Fitting a nanobody to the Death on curing protein

A surface that mixes oily side chains with charged ones poses a chemical problem: a binder has to cover the first kind without stranding the second away from water. Here, that surface was a largely helical face of the Death on curing protein from Sporolactobacillus.

The target sequence: MTTYLTKGQIVYLNAFLIKRYSSSEDIGIKEPNLLDSAINRPKQSAFGEEAYKTLFEKSAALFQSLAQNHPFYNANKRTAYAALKAFLLQNGYSIEAEQQEKEDFTVKISDQENKVGINEISIWIENHSISKS

The starting nanobody: EVQLVESGGGLVQAGGFLRLSCELRGSTLSTSHMAWFRQAPGKEREFVAGMAYSSFVMEFVKGRFTISRDNAKSTVYLQMSSLKPEDTAIYFCARPESDEDDVVLAGFKYWGRGTQVTVSS

Backbone model:
């Protein structure tokens, strides 16, 4: 069964990342409805079927939504990647990528004019994930 | 065994104050990474304030709550003032498994049992 992140956990990640890496920036939720939408996207179903069937598809949906929706005042891209990493860890996977590669990919999926599909994101995540057993 | 033990909750009138304590027992872990959450009846648990080498609080409690620590006592405090009925909740402290950034980002391993705060009008 998939273990999902809670809103409180994601809000903490945003606050932590700001204090750790960009401490002059304001902490807070800018768009509460967009945060709720991002958190719930991996859980979506239609006609009794999950919209995102694999763990990596679910993680891609969460990652993309946080990066694009900009639910926080600051640190949206860093929060999106941290949430992806936390989600995978809670489900038995460690994601590893070179610093420049993860930054480049996060920027790529955040760009509203360059729409990367869930399938491509899911493949990237899977290719960089290692089972933690 | 690592334990987080909250105390200091109780019943207070609106406008009052309380100081919550969270003692970290059974480990050599520091108080540099600690968080306070609260859960009101019928609501999801929400983040209130945290410690990540320095303190931070959420906007809905800014100016009313402060978080501090006493590392010699392995204790983190939540000082609450100007309390409102909507602050009524069970307050939990939590911390990650270690202080390493990757572990902090992975989430909270240890949780206290919580302490009840009730603010009457």
């Amino acid at each position: 069964m998939t273990t999902y992140l809670t809103k409180g956990q994601i809000v903490y990640l945003n606050a932590f990342l700001i204090k750790r890496y960009s401490s002059s920036e304001d902490i807070g939720i800018k768009e509460p409805n967009l945060l709720d939408s991002a958190i719930n996207r991996p859980k979506q179903s239609a006609f009794g079927e999950e919209a995102y069937k694999t763990l990596f598809e679910k993680s891609a949906a969460l990652f993309q939504s946080l990066a694009q929706n900009h639910p926080f005042y600051n640190a949206n891209k860093r929060t999106a990647y941290a949430a992806l990493k936390a989600f995978l860890l809670q489900n038995g996977y460690s994601i590893e990528a070179e610093q420049q590669e993860k930054e480049d990919f996060t920027v790529k999926i955040s760009d509203q004019e360059n729409k990367v599909g869930i399938n491509e994101i899911s493949i990237w995540i899977e290719n960089h994930s290692i089972s933690k057993s | 065994e690592v334990q987080l033990v909250e105390s200091g909750g109780g019943l207070v009138q609106a406008g009052g104050f309380l100081r919550l304590s969270c003692e970290l027992r059974g480990s050599t872990l520091s108080t540099s990474h600690m968080a306070w959450f609260r859960q009101a009846p019928g609501k999801e648990r929400e983040f209130v304030a945290g410690m990540a080498y320095s303190s931070f609080v959420m906007e809905f409690v800014k100016g009313r709550f402060t978080i501090s620590r006493d590392n010699a006592k392995s204790t983190v405090y939540l000082q609450m003032s100007s309390l409102k009925p909507e602050d009524t909740a069970i307050y939990f402290c939590a911390r990650p498994e270690s202080d390493e950034d990757d572990v902090v980002l992975a989430g909270f391993k240890y949780w206290g049992r919580g302490t009840q705060v009730t603010v009457s009008s």

All structures and binding changes were computed by a model that judged predicted interfaces, and none was measured. Numbering ran sequentially along each chain, without an antibody scheme. Residues below are the nanobody's unless assigned to the target.

1. The first mutant changed alanine 35 to glutamine in CDR1 and scored far below the starting design. Ala35 had rested against the target's Tyr12, and glutamine kept that contact and added a hydrogen bond. Burying a larger, polar group may have cost more than the bond repaid.

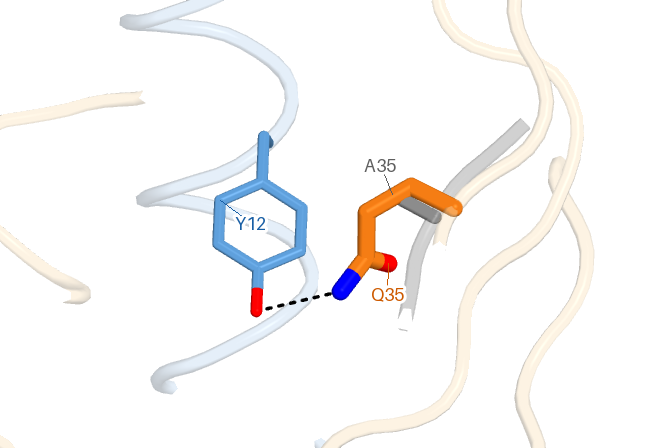
Alanine 35 to glutamine beside target Tyr12, with the old side chain gray, the new one orange and the target residue blue. These views use one predicted model apiece and draw its polar contacts as dashes; only those that persist from model to model count as bonds in the text.

2. Swapping serine 54 to glycine in CDR2 was favored by the calculation. Both residues only grazed target Lys19, but neighboring Tyr53 now met target Phe16 and Lys19 and hydrogen-bonded to target Arg20. Glycine's flexibility perhaps let the loop settle, although His33 and Asp101 gave up contacts. This became the running best.

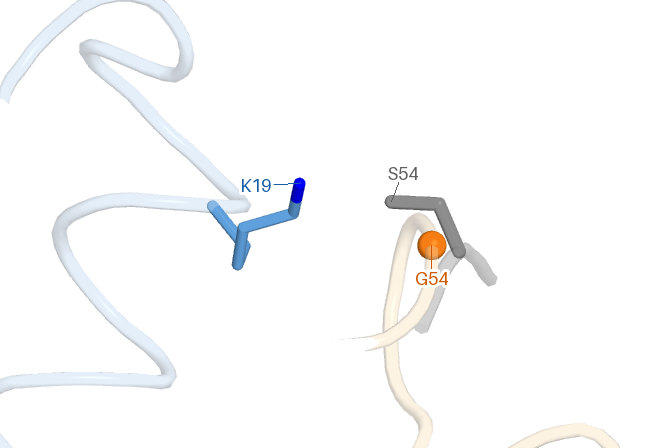
Serine 54 to glycine, near target Lys19.

3. Phenylalanine 56 to glutamate in CDR2, with aspartate 102 to tryptophan in CDR3, was predicted to bind far worse. Phe56 had covered target Tyr12, Ala15, Lys19 and Ile27, while Asp102 had paired with target Lys85. The mutant could not be placed reliably, so its contacts remained unknown.

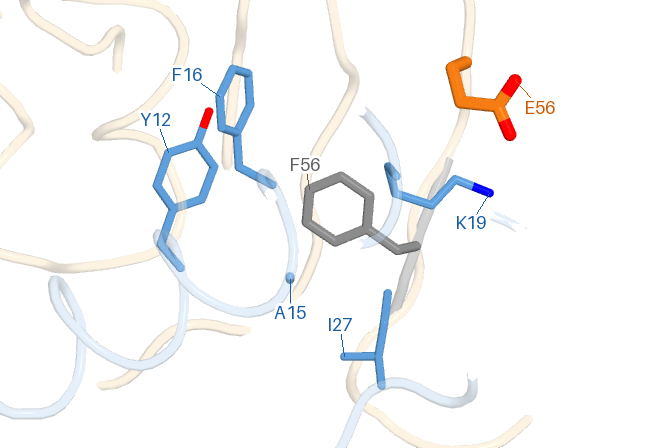
Phenylalanine 56 to glutamate, laid onto the earlier pose, with target Tyr12, Ala15, Lys19 and Ile27.

4. Tyrosine 53 to histidine in CDR2 and leucine 105 to arginine in CDR3 were together strongly disfavored by the calculation. His53 lost the hydrogen bond to target Arg20. Arg105 abandoned leucine's patch of target Leu13, Phe16 and Leu17, plausibly too greasy for a charge.

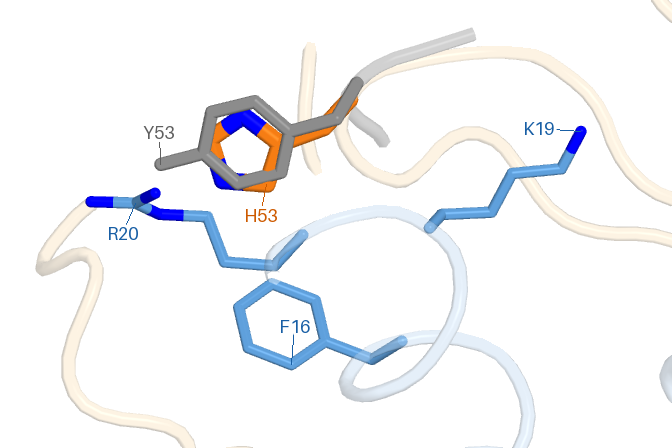
Tyrosine 53 to histidine, with target Phe16, Lys19 and Arg20.

5. Changing lysine 109 to isoleucine in CDR3 scored below the running best. Neither side chain made lasting contact with the target. Met58 left target Ile29 and Asp101 gained a hydrogen bond to target Tyr21, which offered no clear explanation.

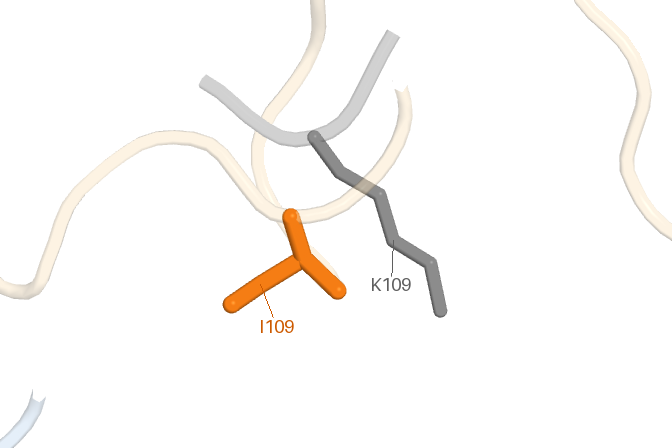
Lysine 109 to isoleucine, with no target residue close enough to draw.

6. Two CDR3 swaps, aspartate 102 to glutamate and glycine 107 to leucine, were predicted to bind better. The pose shifted: position 102 traded its salt bridge with target Lys85 for packing against target Phe16 and Tyr21, hydrogen-bonding to the latter. Where glycine had merely brushed target Gln9, Leu107 lay against target Leu89 and Gln90, and Val103 now reached target Lys85 and Ala86. Both swaps were carried forward.

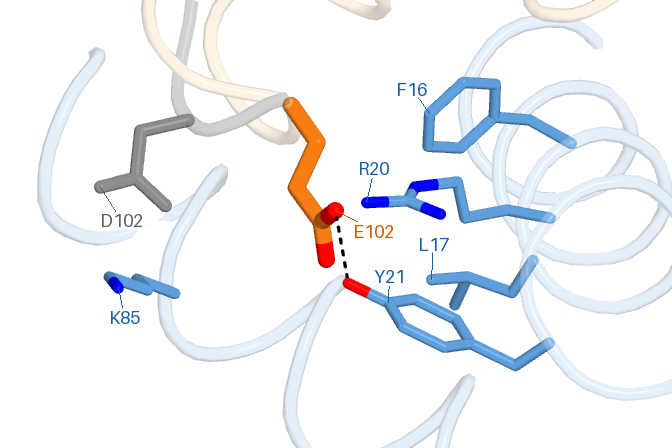
Aspartate 102 to glutamate, with target Phe16, Arg20, Tyr21 and Lys85.

7. Glutamate 102 to phenylalanine, with valine 103 to aspartate in the same loop, scored far below the running best. Asp103 formed a salt bridge with target Lys85. Phe102 lay against target Phe16, Arg20 and Tyr21 without glutamate's hydrogen bond, and losing an acid beside that arginine may have outweighed the new bridge.

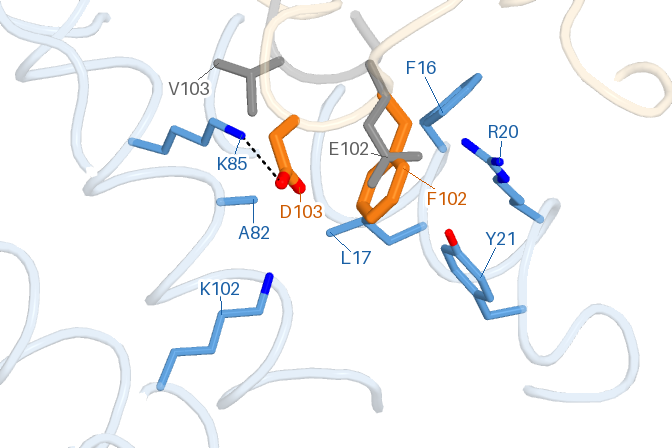
Glutamate 102 to phenylalanine and valine 103 to aspartate, with target Phe16, Arg20, Tyr21 and Lys85.

8. The swap of valine 104 to phenylalanine in CDR3 was disfavored by the calculation. Valine had hardly reached target Leu89, whereas the ring settled against it, as did Val103. These added contacts did not explain the decline.

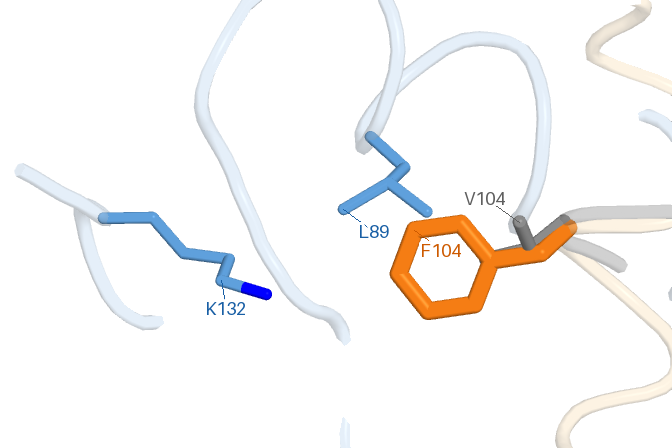
Valine 104 to phenylalanine, with target Leu89 and Lys132.

9. A mutant combining phenylalanine 56 to tyrosine with valine 103 to serine was predicted to bind worse. Tyr56 gained target Ile27 but lost target Tyr12 and Phe16, and Ser55 lost its backbone hydrogen bond to target Lys19. Ser103 let go of target Ala86. Either hydroxyl could have disturbed nonpolar packing.

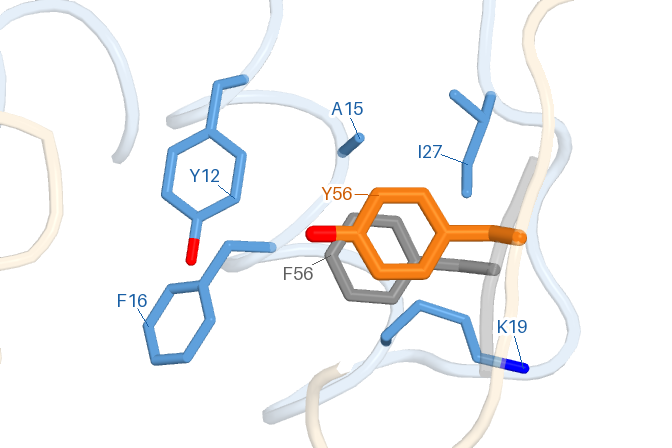
Phenylalanine 56 to tyrosine, with target Tyr12, Phe16, Lys19 and Ile27.

10. Serine 55 to alanine in CDR2, with phenylalanine 108 to leucine in CDR3, scored about level with the running best and was not kept. Leucine preserved the ring's contact with target Tyr12. The backbone bond from position 55 to target Lys19 disappeared, perhaps offset by a new salt bridge between Asp101 and target Arg20.

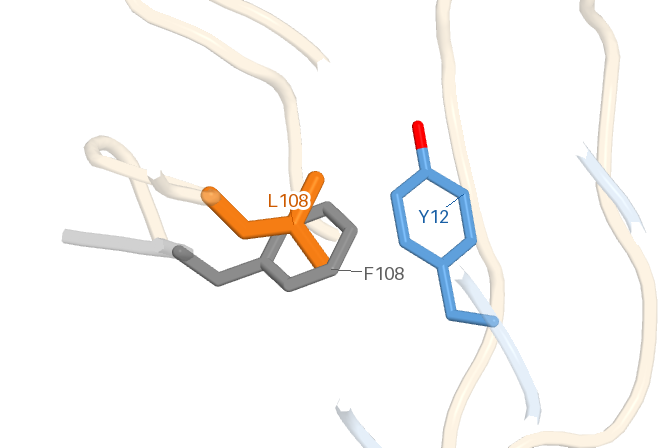
Phenylalanine 108 to leucine, beside target Tyr12.

11. Serine 55 to asparagine and phenylalanine 108 to histidine, taken together, were predicted to bind much worse. Again the backbone bond to target Lys19 vanished and position 108 stayed against target Tyr12. The contrast with the previous mutant suggested that polar replacements suited one or both positions poorly.

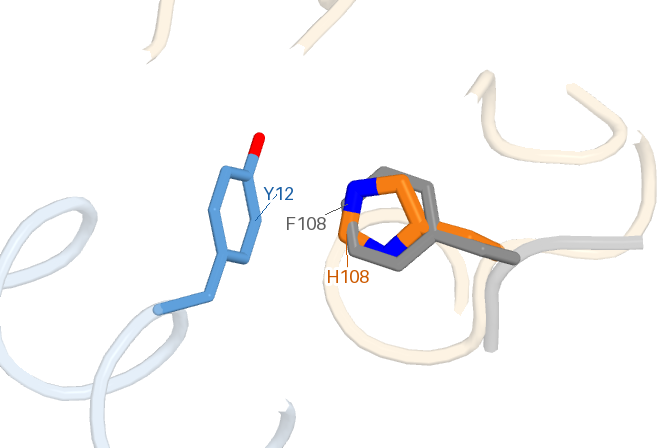
Phenylalanine 108 to histidine, beside target Tyr12.

12. Pairing tyrosine 53 to tryptophan with leucine 107 to aspartate scored below the running best. Trp53 held on to target Arg20 but lost target Phe16, while Asp107 gave up leucine's packing against target Leu89 and Gln90. Hydrogen bonds from Ser55 and Glu102 also went, so several losses may have contributed.

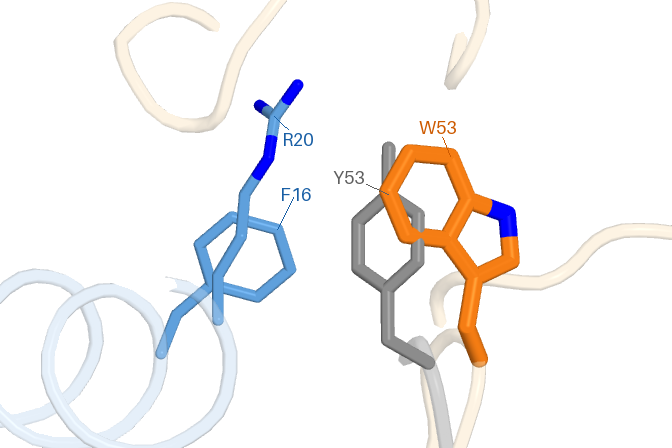
Tyrosine 53 to tryptophan, with target Phe16 and Arg20.

13. Glutamate 102 to glutamine, with phenylalanine 108 to tyrosine, was heavily disfavored by the calculation. Both positions kept their partners, including the hydrogen bond to target Tyr21, though Phe56 and Met58 lost some packing. The missing charge or the extra hydroxyl might have been responsible.

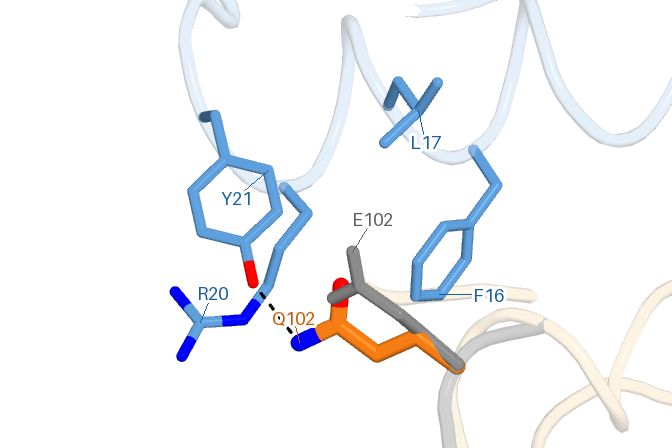
Glutamate 102 to glutamine, with target Phe16, Arg20 and Tyr21.

14. Returning glutamate 102 to aspartate left predicted binding essentially unchanged, and Glu102 stayed. The shorter acid made the same contacts with target Phe16 and Tyr21, hydrogen bond included. This pointed to Leu107 as the main source of the sixth mutant's gain.

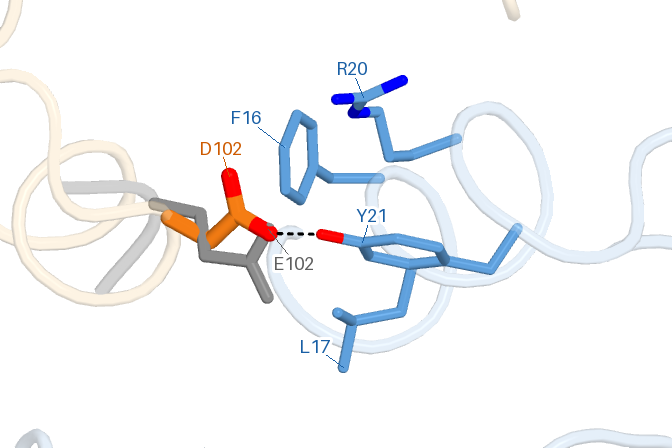
Glutamate 102 to aspartate, with target Phe16, Arg20 and Tyr21.

15. Phenylalanine 56 to methionine, with phenylalanine 108 to tyrosine, scored far below the running best. Both replacements met the same target residues as before, but Glu102 lost its hold on target Tyr21. Tyr108 had now appeared in two steep declines, which made it a suspect without isolating it.

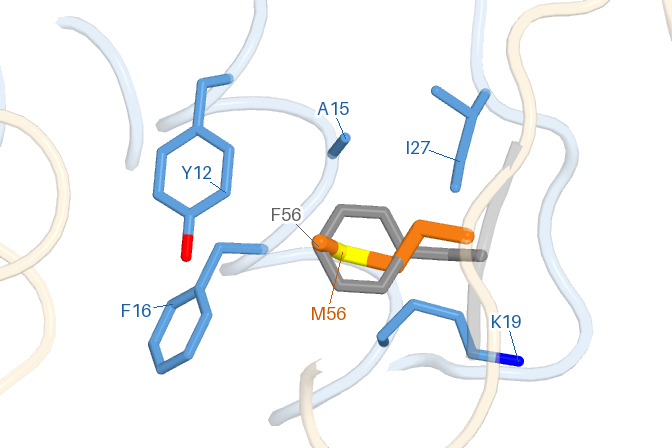
Phenylalanine 56 to methionine, with target Tyr12, Ala15, Phe16 and Lys19.

16. Valine 57 to tyrosine in CDR2, with valine 103 to aspartate, was favored by the calculation and became the running best. Position 57 only skimmed target Ile27 in either form. Asp103 gave up target Ala86 but formed a salt bridge with target Lys85, this time with Glu102 in place. That pairing was a plausible cause, although neither swap was tested alone.

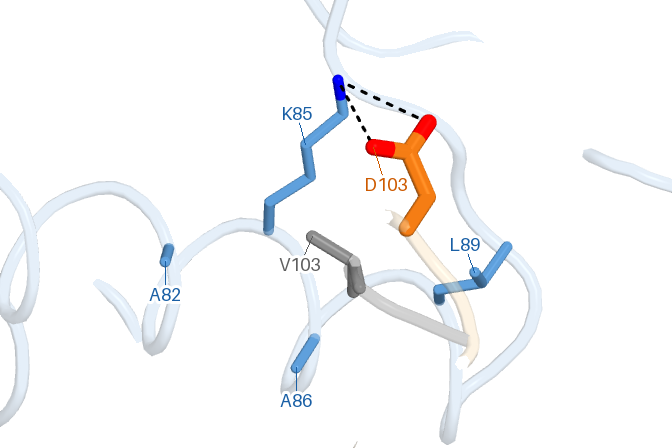
Valine 103 to aspartate, with target Lys85, Ala86 and Leu89.

17. Serine 55 to arginine, with phenylalanine 108 to tryptophan, was predicted to bind far worse. Position 55 remained at the fringe of target Lys19. Trp108 still met target Tyr12, but Ala106 no longer did, hinting that the larger ring crowded the loop.

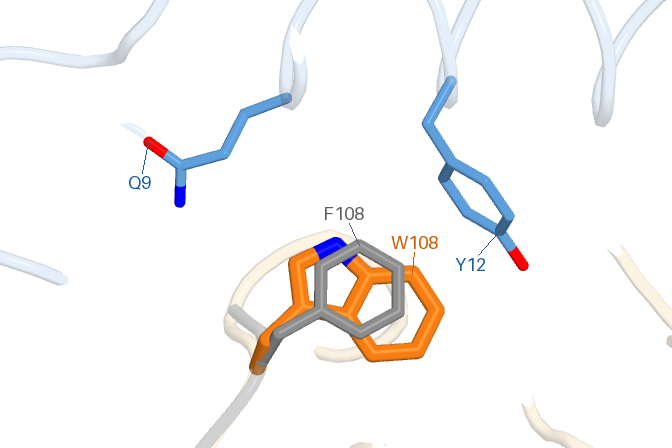
Phenylalanine 108 to tryptophan, with target Gln9 and Tyr12.

The best design overall was the sixteenth mutant, carrying Gly54, Tyr57, Glu102, Asp103 and Leu107. It scored far above the start, with a confidently predicted interface.

Its sequence: EVQLVESGGGLVQAGGFLRLSCELRGSTLSTSHMAWFRQAPGKEREFVAGMAYGSFYMEFVKGRFTISRDNAKSTVYLQMSSLKPEDTAIYFCARPESDEDEDVLALFKYWGRGTQVTVSS

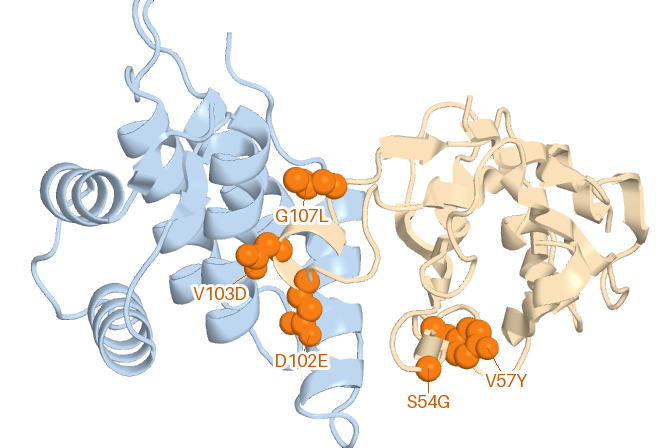
The final complex, with the target pale blue, the nanobody pale orange and side chains that differ from the start as orange spheres.

What, then, did this target want? The predictions favored a nonpolar center over the target's Tyr12 and Phe16, supplied by Ala35, Phe47, Ala52, Tyr53, Phe56, Leu105, Ala106 and Phe108. They also favored glycine at 54 and a leucine at 107 reaching toward target Leu89. Around that center they favored acids facing basic residues: glutamate or aspartate at 102, beside target Arg20 and Tyr21, and probably aspartate at 103, against target Lys85.

They argued against glutamine at 35, phenylalanine at 104 and isoleucine at 109. Less certainly, because those swaps came in pairs, they argued against charges at 56, 105 or 107, removal of the acid at 102, and more polar or larger rings at 108, where phenylalanine or leucine was the safer choice.